Mutating a minibinder against a bacterial dehydratase

The target is 3-hydroxyacyl-ACP dehydratase from unclassified Bacteroidota.

Target sequence: MLIENLFNIINKQKIAEGEFLINFNCNSKHIIFEGHFSNKPILPGVTMVQFVRESIEMLYNKKIKLISSKTVKFIHIIDPRIEQNLVLELKINYTDNNVYETRAIIKNDTTTFFQMRGNYAEF

Starting binder: SMSDKEFKKNLKHLIPIIRELIKQGYDTDEIAKLVVRLFFDNYGVTPNKKQVKELKKVIKKLKKQ

The predicted pose of the binder on its target:
Amino acid sequence: MLIENLFNIINKQKIAEGEFLINFNCNSKHIIFEGHFSNKPILPGVTMVQFVRESIEMLYNKKIKLISSKTVKFIHIIDPRIEQNLVLELKINYTDNNVYETRAIIKNDTTTFFQMRGNYAEF
Amino acid sequence: SMSDKEFKKNLKHLIPIIRELIKQGYDTDEIAKLVVRLFFDNYGVTPNKKQVKELKKVIKKLKKQ
Repeated sequence: MLIENLFNIINKQKIAEGEFLINFNCNSKHIIFEGHFSNKPILPGVTMVQFVRESIEMLYNKKIKLISSKTVKFIHIIDPRIEQNLVLELKINYTDNNVYETRAIIKNDTTTFFQMRGNYAEF
Repeated sequence: SMSDKEFKKNLKHLIPIIRELIKQGYDTDEIAKLVVRLFFDNYGVTPNKKQVKELKKVIKKLKKQ
């Protein structure tokens, strides 16, 4: 897994071809939260970028790398002590050129925290 | 380690992420640390000291835009 013991996957659902919901939470006692940056003691947005890539690898059982990022938005701060039921929504178009065109959203019932559009390729 | 050419190519892929980190108020050193992590995660390699210095120059340039 991405950053050992940071994200706990609760369950995974395939809701359509290339469309997945992953329920997860964060280990609020993870060492990454002890090393906060610039008085921002919250989950660094970059870990969500890493989680998206690792989630695609898990779903497709492939090694992949990011080959372009089009949009990345850290919309709201995630406090791991509060957010107990997060959802990663993935929409993935696997092309004939072995590219995973990906749209990712991380949210709870009321709030969107993160959005990303990016393309990944197999190693 | 990666060549400077590979470094610049891979860095180009991460620019939108760097721009969002700047928007969130991270300073140059914080952004550099996070981007080094992304290099390892996405490409399996870590920028060397010269490449990190170049990364910081790119971050500072993007902050002025």

All structures and binding outcomes here come from computed predictions, not from measurements.

Does H13M+E20L compromise predicted binding relative to the starting design? The binder's His13 lies against the target's Ile67 and hydrogen-bonds to its backbone, while Glu20 rests on the target's Val72, Lys73 and Phe74, bonding to the Phe74 backbone. Yes, it does. No reliable bound structure emerges, perhaps because neither new side chain can replace those hydrogen bonds.

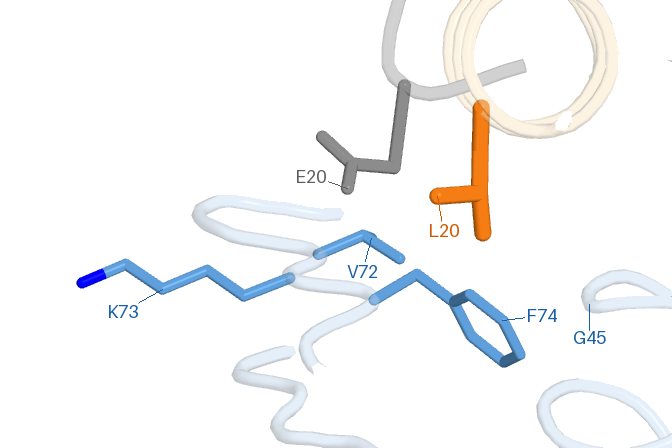
E20L near the target's Val72, Lys73 and Phe74, with the old side chain gray, the new one orange and target residues blue. Throughout, dashed lines are the polar contacts of just the one model drawn; the text goes by what most predictions agree on, which may be fewer bonds.

Would I17A be preferred over the starting design? Ile17, in the binder's first helix, contacts the target's Val49 and Val72. No, the start is predicted to bind better. The variant cannot be placed reliably; alanine is probably too short to cover these hydrophobic valines.

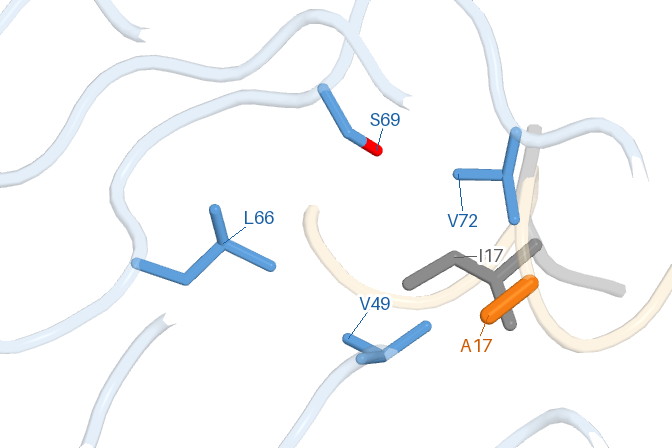
I17A near the target's Val49 and Val72.

How is predicted binding affected by Y26H+Y43H? The binder's loop residue Tyr26 touches the target's Lys40, and Tyr43, in the second helix, hydrogen-bonds to the target's Leu66 backbone. Negatively. The placement becomes uncertain, possibly because histidine offers less reach and nonpolar surface.

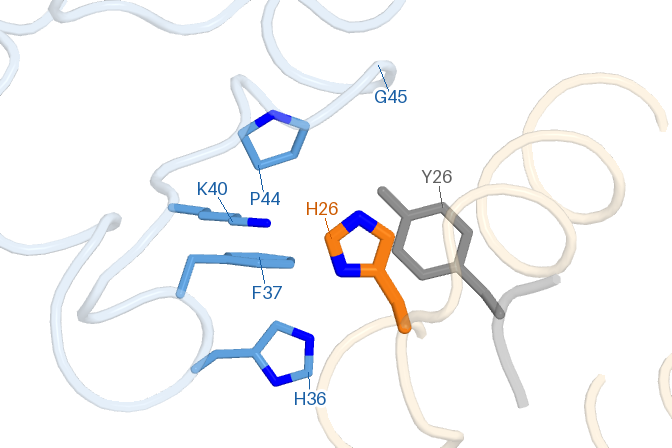
Y26H near the target's Phe37, Lys40 and Pro44.

What does H13I+L14F do to predicted affinity? The binder's His13 sits on the target's Ile67, while Leu14 only grazes Leu66 and Ser69. It raises it greatly, and both mutations are kept. Ile13 spans the target's Leu66, Ile67 and Ser68, retaining a backbone hydrogen bond to Ser69, and Phe14 meets Leu66. Better hydrophobic coverage of this strand plausibly outweighs the hydrogen bonds lost from His13 and Gln24, though neither mutation can be credited alone.

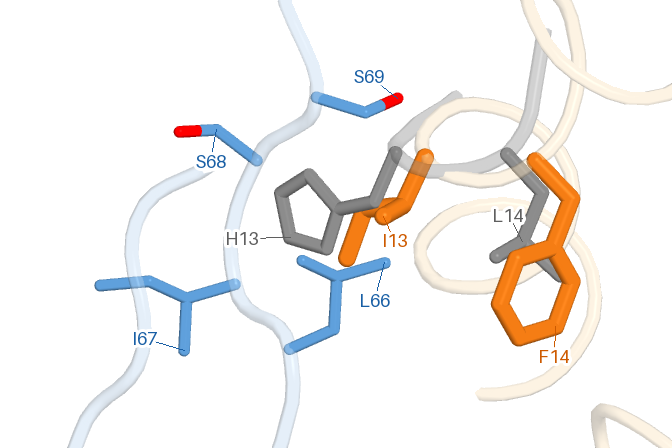
H13I+L14F along the target's Leu66 to Ser69.

Is D41E+Y43A a predicted improvement or regression over the best design so far? The binder's Asp41 contacts the target's Gln50 and forms a salt bridge with Arg53; Tyr43 now just brushes Lys65, Leu66 and Phe123. A large regression. No dependable complex is predicted, so it is unclear whether the longer acid or the missing ring is responsible.

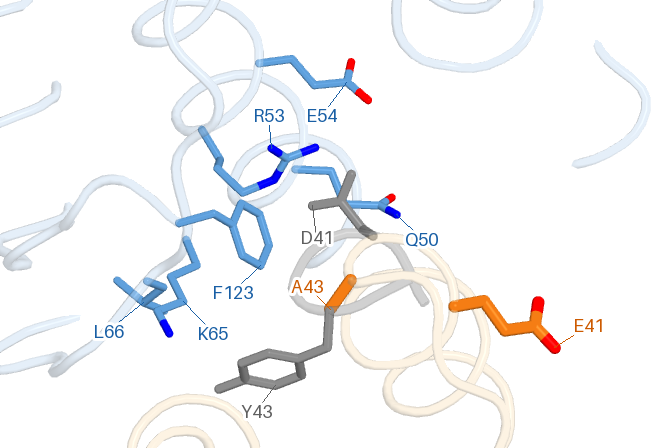
D41E+Y43A laid onto the earlier design's pose, near the target's Gln50, Arg53 and Leu66.

Could E20K boost binding? The binder's Glu20 still lies along the target's Val72 to Phe74, bonded to the backbone. No, predicted binding falls sharply. The model finds no convincing placement. Lysine likely cannot accept that hydrogen bond, and it would bring positive charge beside the target's Lys73.

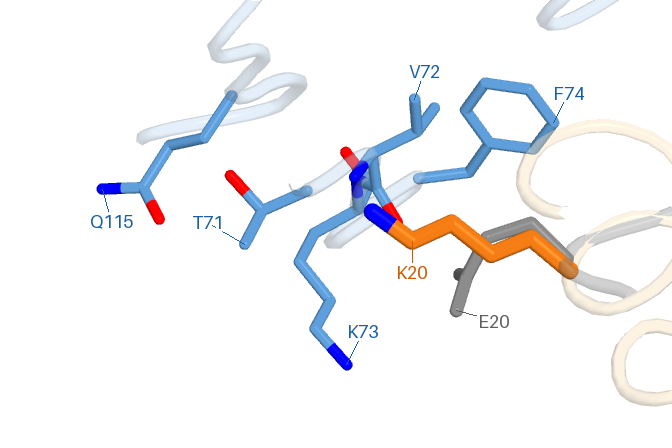
E20K laid onto the earlier design's pose, near the target's Val72, Lys73 and Phe74.

Does L21Y+L34W compromise predicted binding? Both binder leucines touch the target's Val46, with Leu21 also on Phe74 and Leu34 on Pro44. Yes, it does. Yet Tyr21 adds hydrogen bonds to the target's Gly45 and Val46 backbone, and Trp34 reaches His36. The contacts do not explain the decline, though two large rings may crowd this patch.

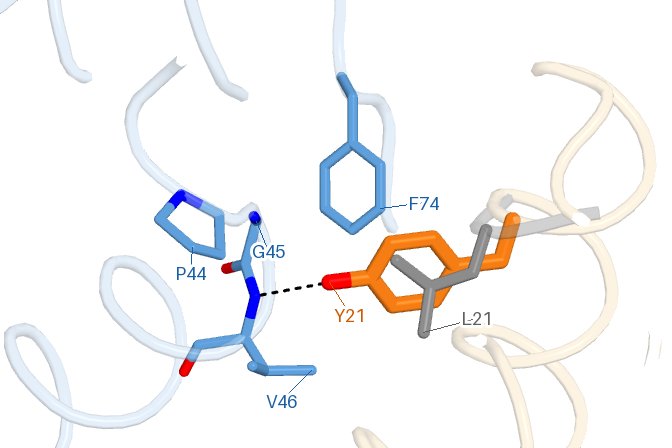
L21Y near the target's Gly45, Val46 and Phe74.

Would L21N+E30R be preferred over the best design so far? The binder's Leu21 covers the target's Val46 and Phe74, while Glu30, in the second helix, scarcely reaches His36. No, it is predicted to bind far worse. Arg30 gains a hydrogen bond to the target's His36, but Asn21 only skims its neighbors. Lost nonpolar contact at Val46 may be the cost.

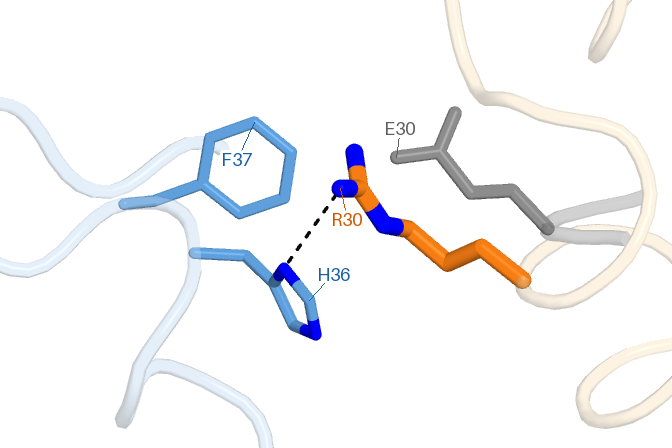
E30R near the target's His36 and Phe37.

How is predicted binding affected by R37I+N42L? The binder's Arg37 leans on the target's Gln50, and Asn42 touches Lys65 and Leu66, hydrogen-bonding to the Leu66 backbone. Very negatively. The bound arrangement becomes unreliable. Leucine's side chain cannot make that bond, although isoleucine could also be at fault.

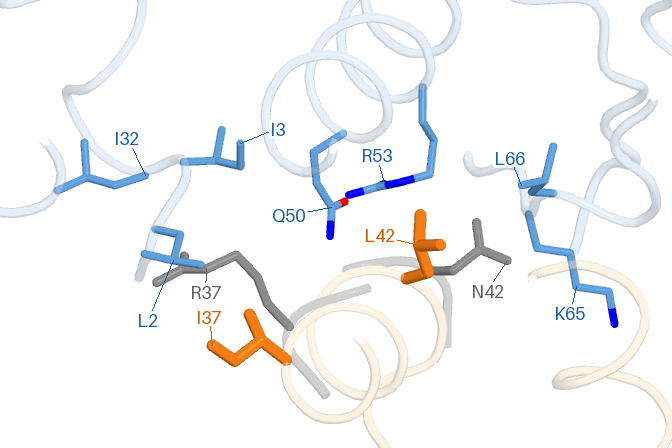
R37I+N42L near the target's Gln50, Lys65 and Leu66.

What does Q24E do to predicted affinity? Gln24, late in the binder's first helix, rests on the target's Phe74. It raises it, and the mutation is carried forward. Glu24 keeps that contact and hydrogen-bonds to the target's Gly45 backbone, probably anchoring this end of the helix. The binder's Ile17, Gly25 and Tyr26 also gain contacts, while Asp41 loses its salt bridge.

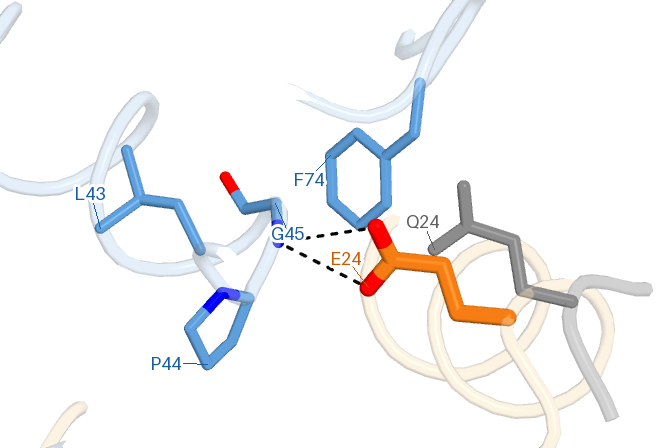
Q24E near the target's Gly45 and Phe74.

Is E20V+L21F a predicted improvement or regression? The binder's Glu20 bonds to the target's Phe74 backbone, and Leu21 lies against Val46 and Phe74. A large regression. No trustworthy complex results, consistent with a need for glutamate at 20 and limited room at 21.

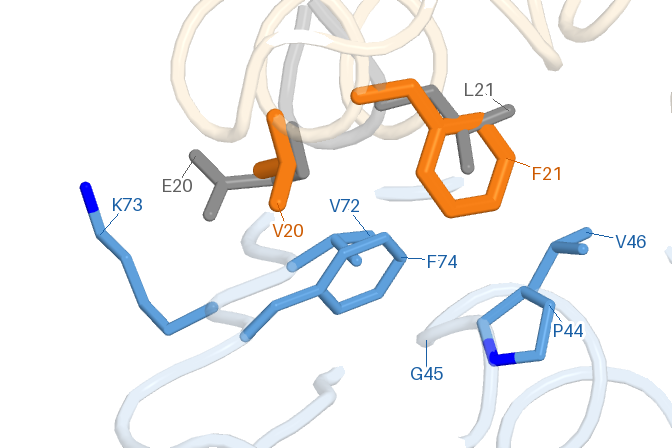
E20V+L21F laid onto the earlier design's pose, near the target's Val46 and Phe74.

Could D41N boost binding? The binder's Asp41 hydrogen-bonds to the target's Gln50 and, through its backbone, to Arg53. No, predicted binding stays about level, so Asp41 remains. Asn41 trades the Gln50 bond for bonds to the target's Arg53 and Glu54, suggesting that this position does not require a charge.

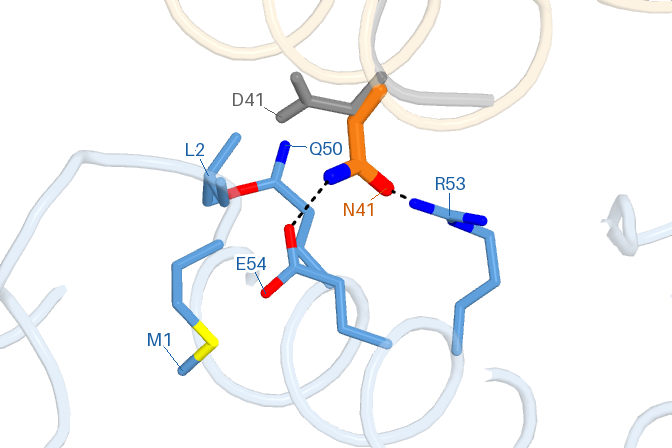
D41N near the target's Gln50, Arg53 and Glu54.

Does F40E+N42E compromise predicted binding? The binder's Phe40 hardly meets the target's Met1, and Asn42 bonds to the Leu66 backbone. Yes, severely. Glu42 keeps that bond and adds a salt bridge to the target's Arg53, while Glu40 finds no lasting partner. The binder's Ile17 and Gly25 each lose a contact. These shifts hardly explain so large a drop, but three consecutive acids might destabilize the helix.

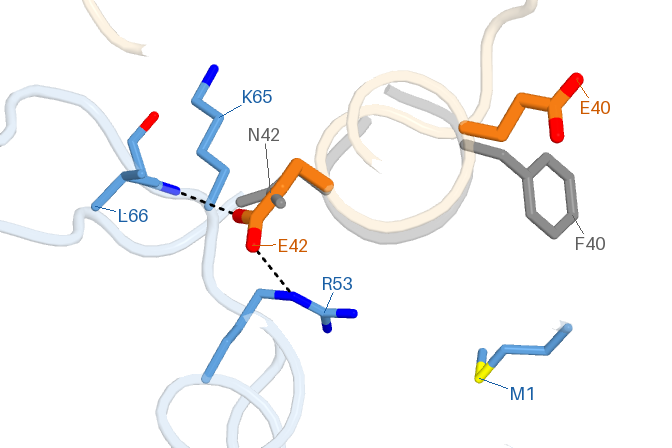
F40E+N42E near the target's Met1, Arg53 and Leu66.

Would E20L+R37I be preferred over the best design so far? The binder's Glu20 holds the target's Phe74 backbone, while Arg37 now has no consistent partner. No, it is predicted to bind much worse. As with every replacement of Glu20, the placement is uncertain, which points to the lost hydrogen bond without clearing Ile37.

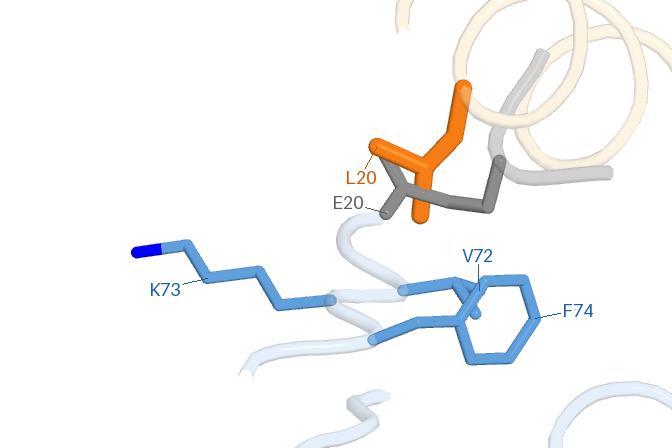
E20L near the target's Val72, Lys73 and Phe74.

How is predicted binding affected by L21T+R37M? The binder's Leu21 touches the target's Val46 and Phe74, and Arg37 remains unengaged. Very positively, and both mutations are kept. Thr21 retains only Val46, while Met37 settles against the target's Leu2 and Ile3. The binder's Asp41 regains its salt bridge, though Ile17 and Tyr43 each lose an interaction. Flexible methionine may reach a hydrophobic patch that branched isoleucine cannot, but threonine's share is unknown.

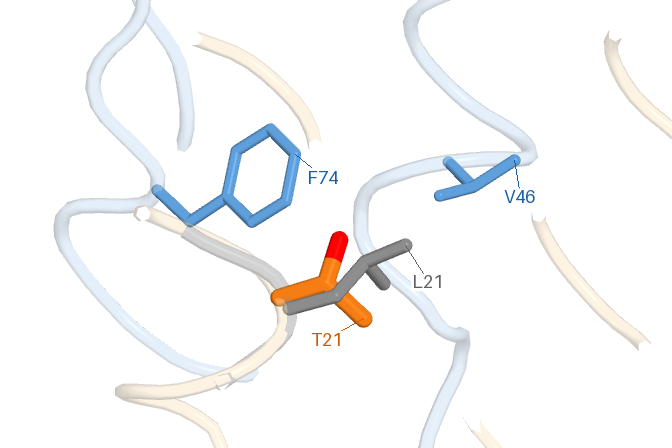
L21T near the target's Val46 and Phe74.

What does E30D do to predicted affinity? The binder's Glu30 now lies against the target's Phe37. It leaves it about unchanged, so Glu30 stays. Asp30 keeps that contact and hydrogen-bonds to the target's Ser38, perhaps gaining little because water competes for such bonds.

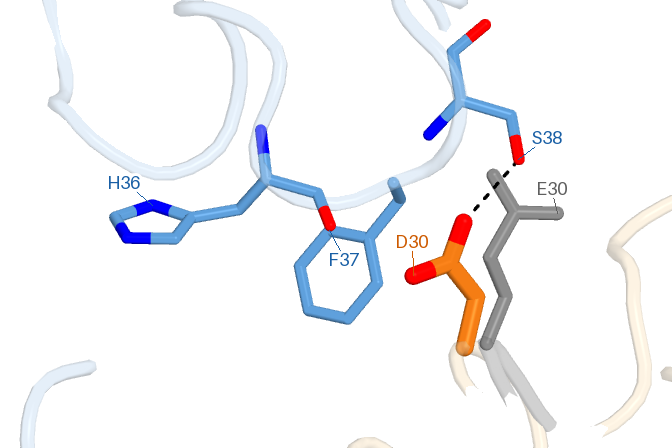
E30D near the target's Phe37 and Ser38.

Is D41E+N42D a predicted improvement or regression? The binder's Asp41 engages the target's Gln50 and Arg53, and Asn42 touches Lys65 and bonds to the Leu66 backbone. A regression. Glu41 keeps most of its predecessor's contacts, but Asp42 leaves the strand for a salt bridge with the target's Arg53. That seems a poor exchange, probably made because aspartate lacks asparagine's hydrogen-bond donor.

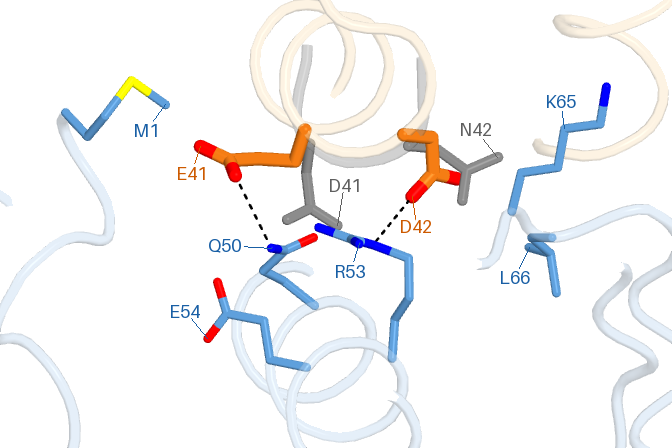
D41E+N42D near the target's Gln50, Arg53, Lys65 and Leu66.

Could I13Y+E30M boost binding? The binder's Ile13 spans the target's Leu66 to Ser68, and Glu30 touches Phe37. No, predicted binding falls. Tyr13 keeps Ile67 and the Ser69 bond but leaves Leu66 and Ser68, while Met30 shifts to the target's His36. The binder's Leu34 and Asn42 also lose packing, so a looser fit is a plausible cause.

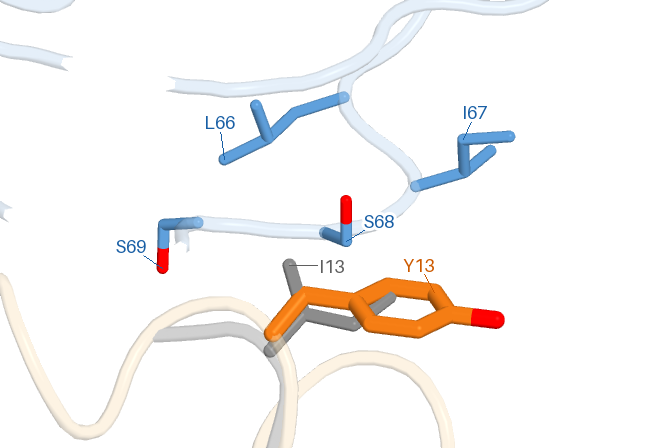
I13Y along the target's Leu66 to Ser69.

The best design overall carries H13I+L14F+L21T+Q24E+R37M. Its modelled interface is confident, and it is predicted to bind far better than the start.

Final binder: SMSDKEFKKNLKIFIPIIRETIKEGYDTDEIAKLVVMLFFDNYGVTPNKKQVKELKKVIKKLKKQ

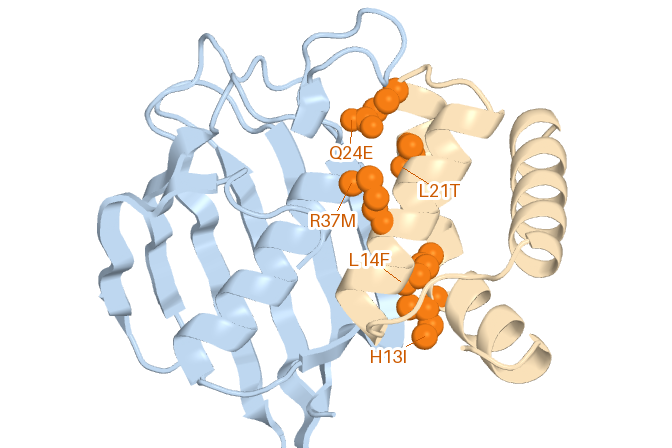
The final complex, with the target pale blue, the binder pale orange and the mutated side chains as orange spheres.

Against this target, the predictions favor hydrophobic coverage held in place by hydrogen bonds to its backbone. The binder's Ile13 and Phe14 cover the target's Leu66 region, Ile17 covers Val49 and Val72, and Met37 reaches Leu2 and Ile3. Compact Thr21 joins Leu34 and Leu38 around the target's Val46. The favored polar anchors are the binder's Glu20, Glu24 and Asn42, bonded to the target's Phe74, Gly45 and Leu66 backbone respectively. Binder position 41 accepts aspartate or asparagine, and position 30 either acid.

The predictions argue against replacing the binder's Glu20 or shrinking Ile17. With less certainty, since these mutations came in pairs, they also disfavor aromatic rings or asparagine at 21, isoleucine at 37, acids or leucine at 42, and removing the tyrosines at 26 and 43. An extra hydrogen bond or salt bridge does not by itself ensure better predicted binding.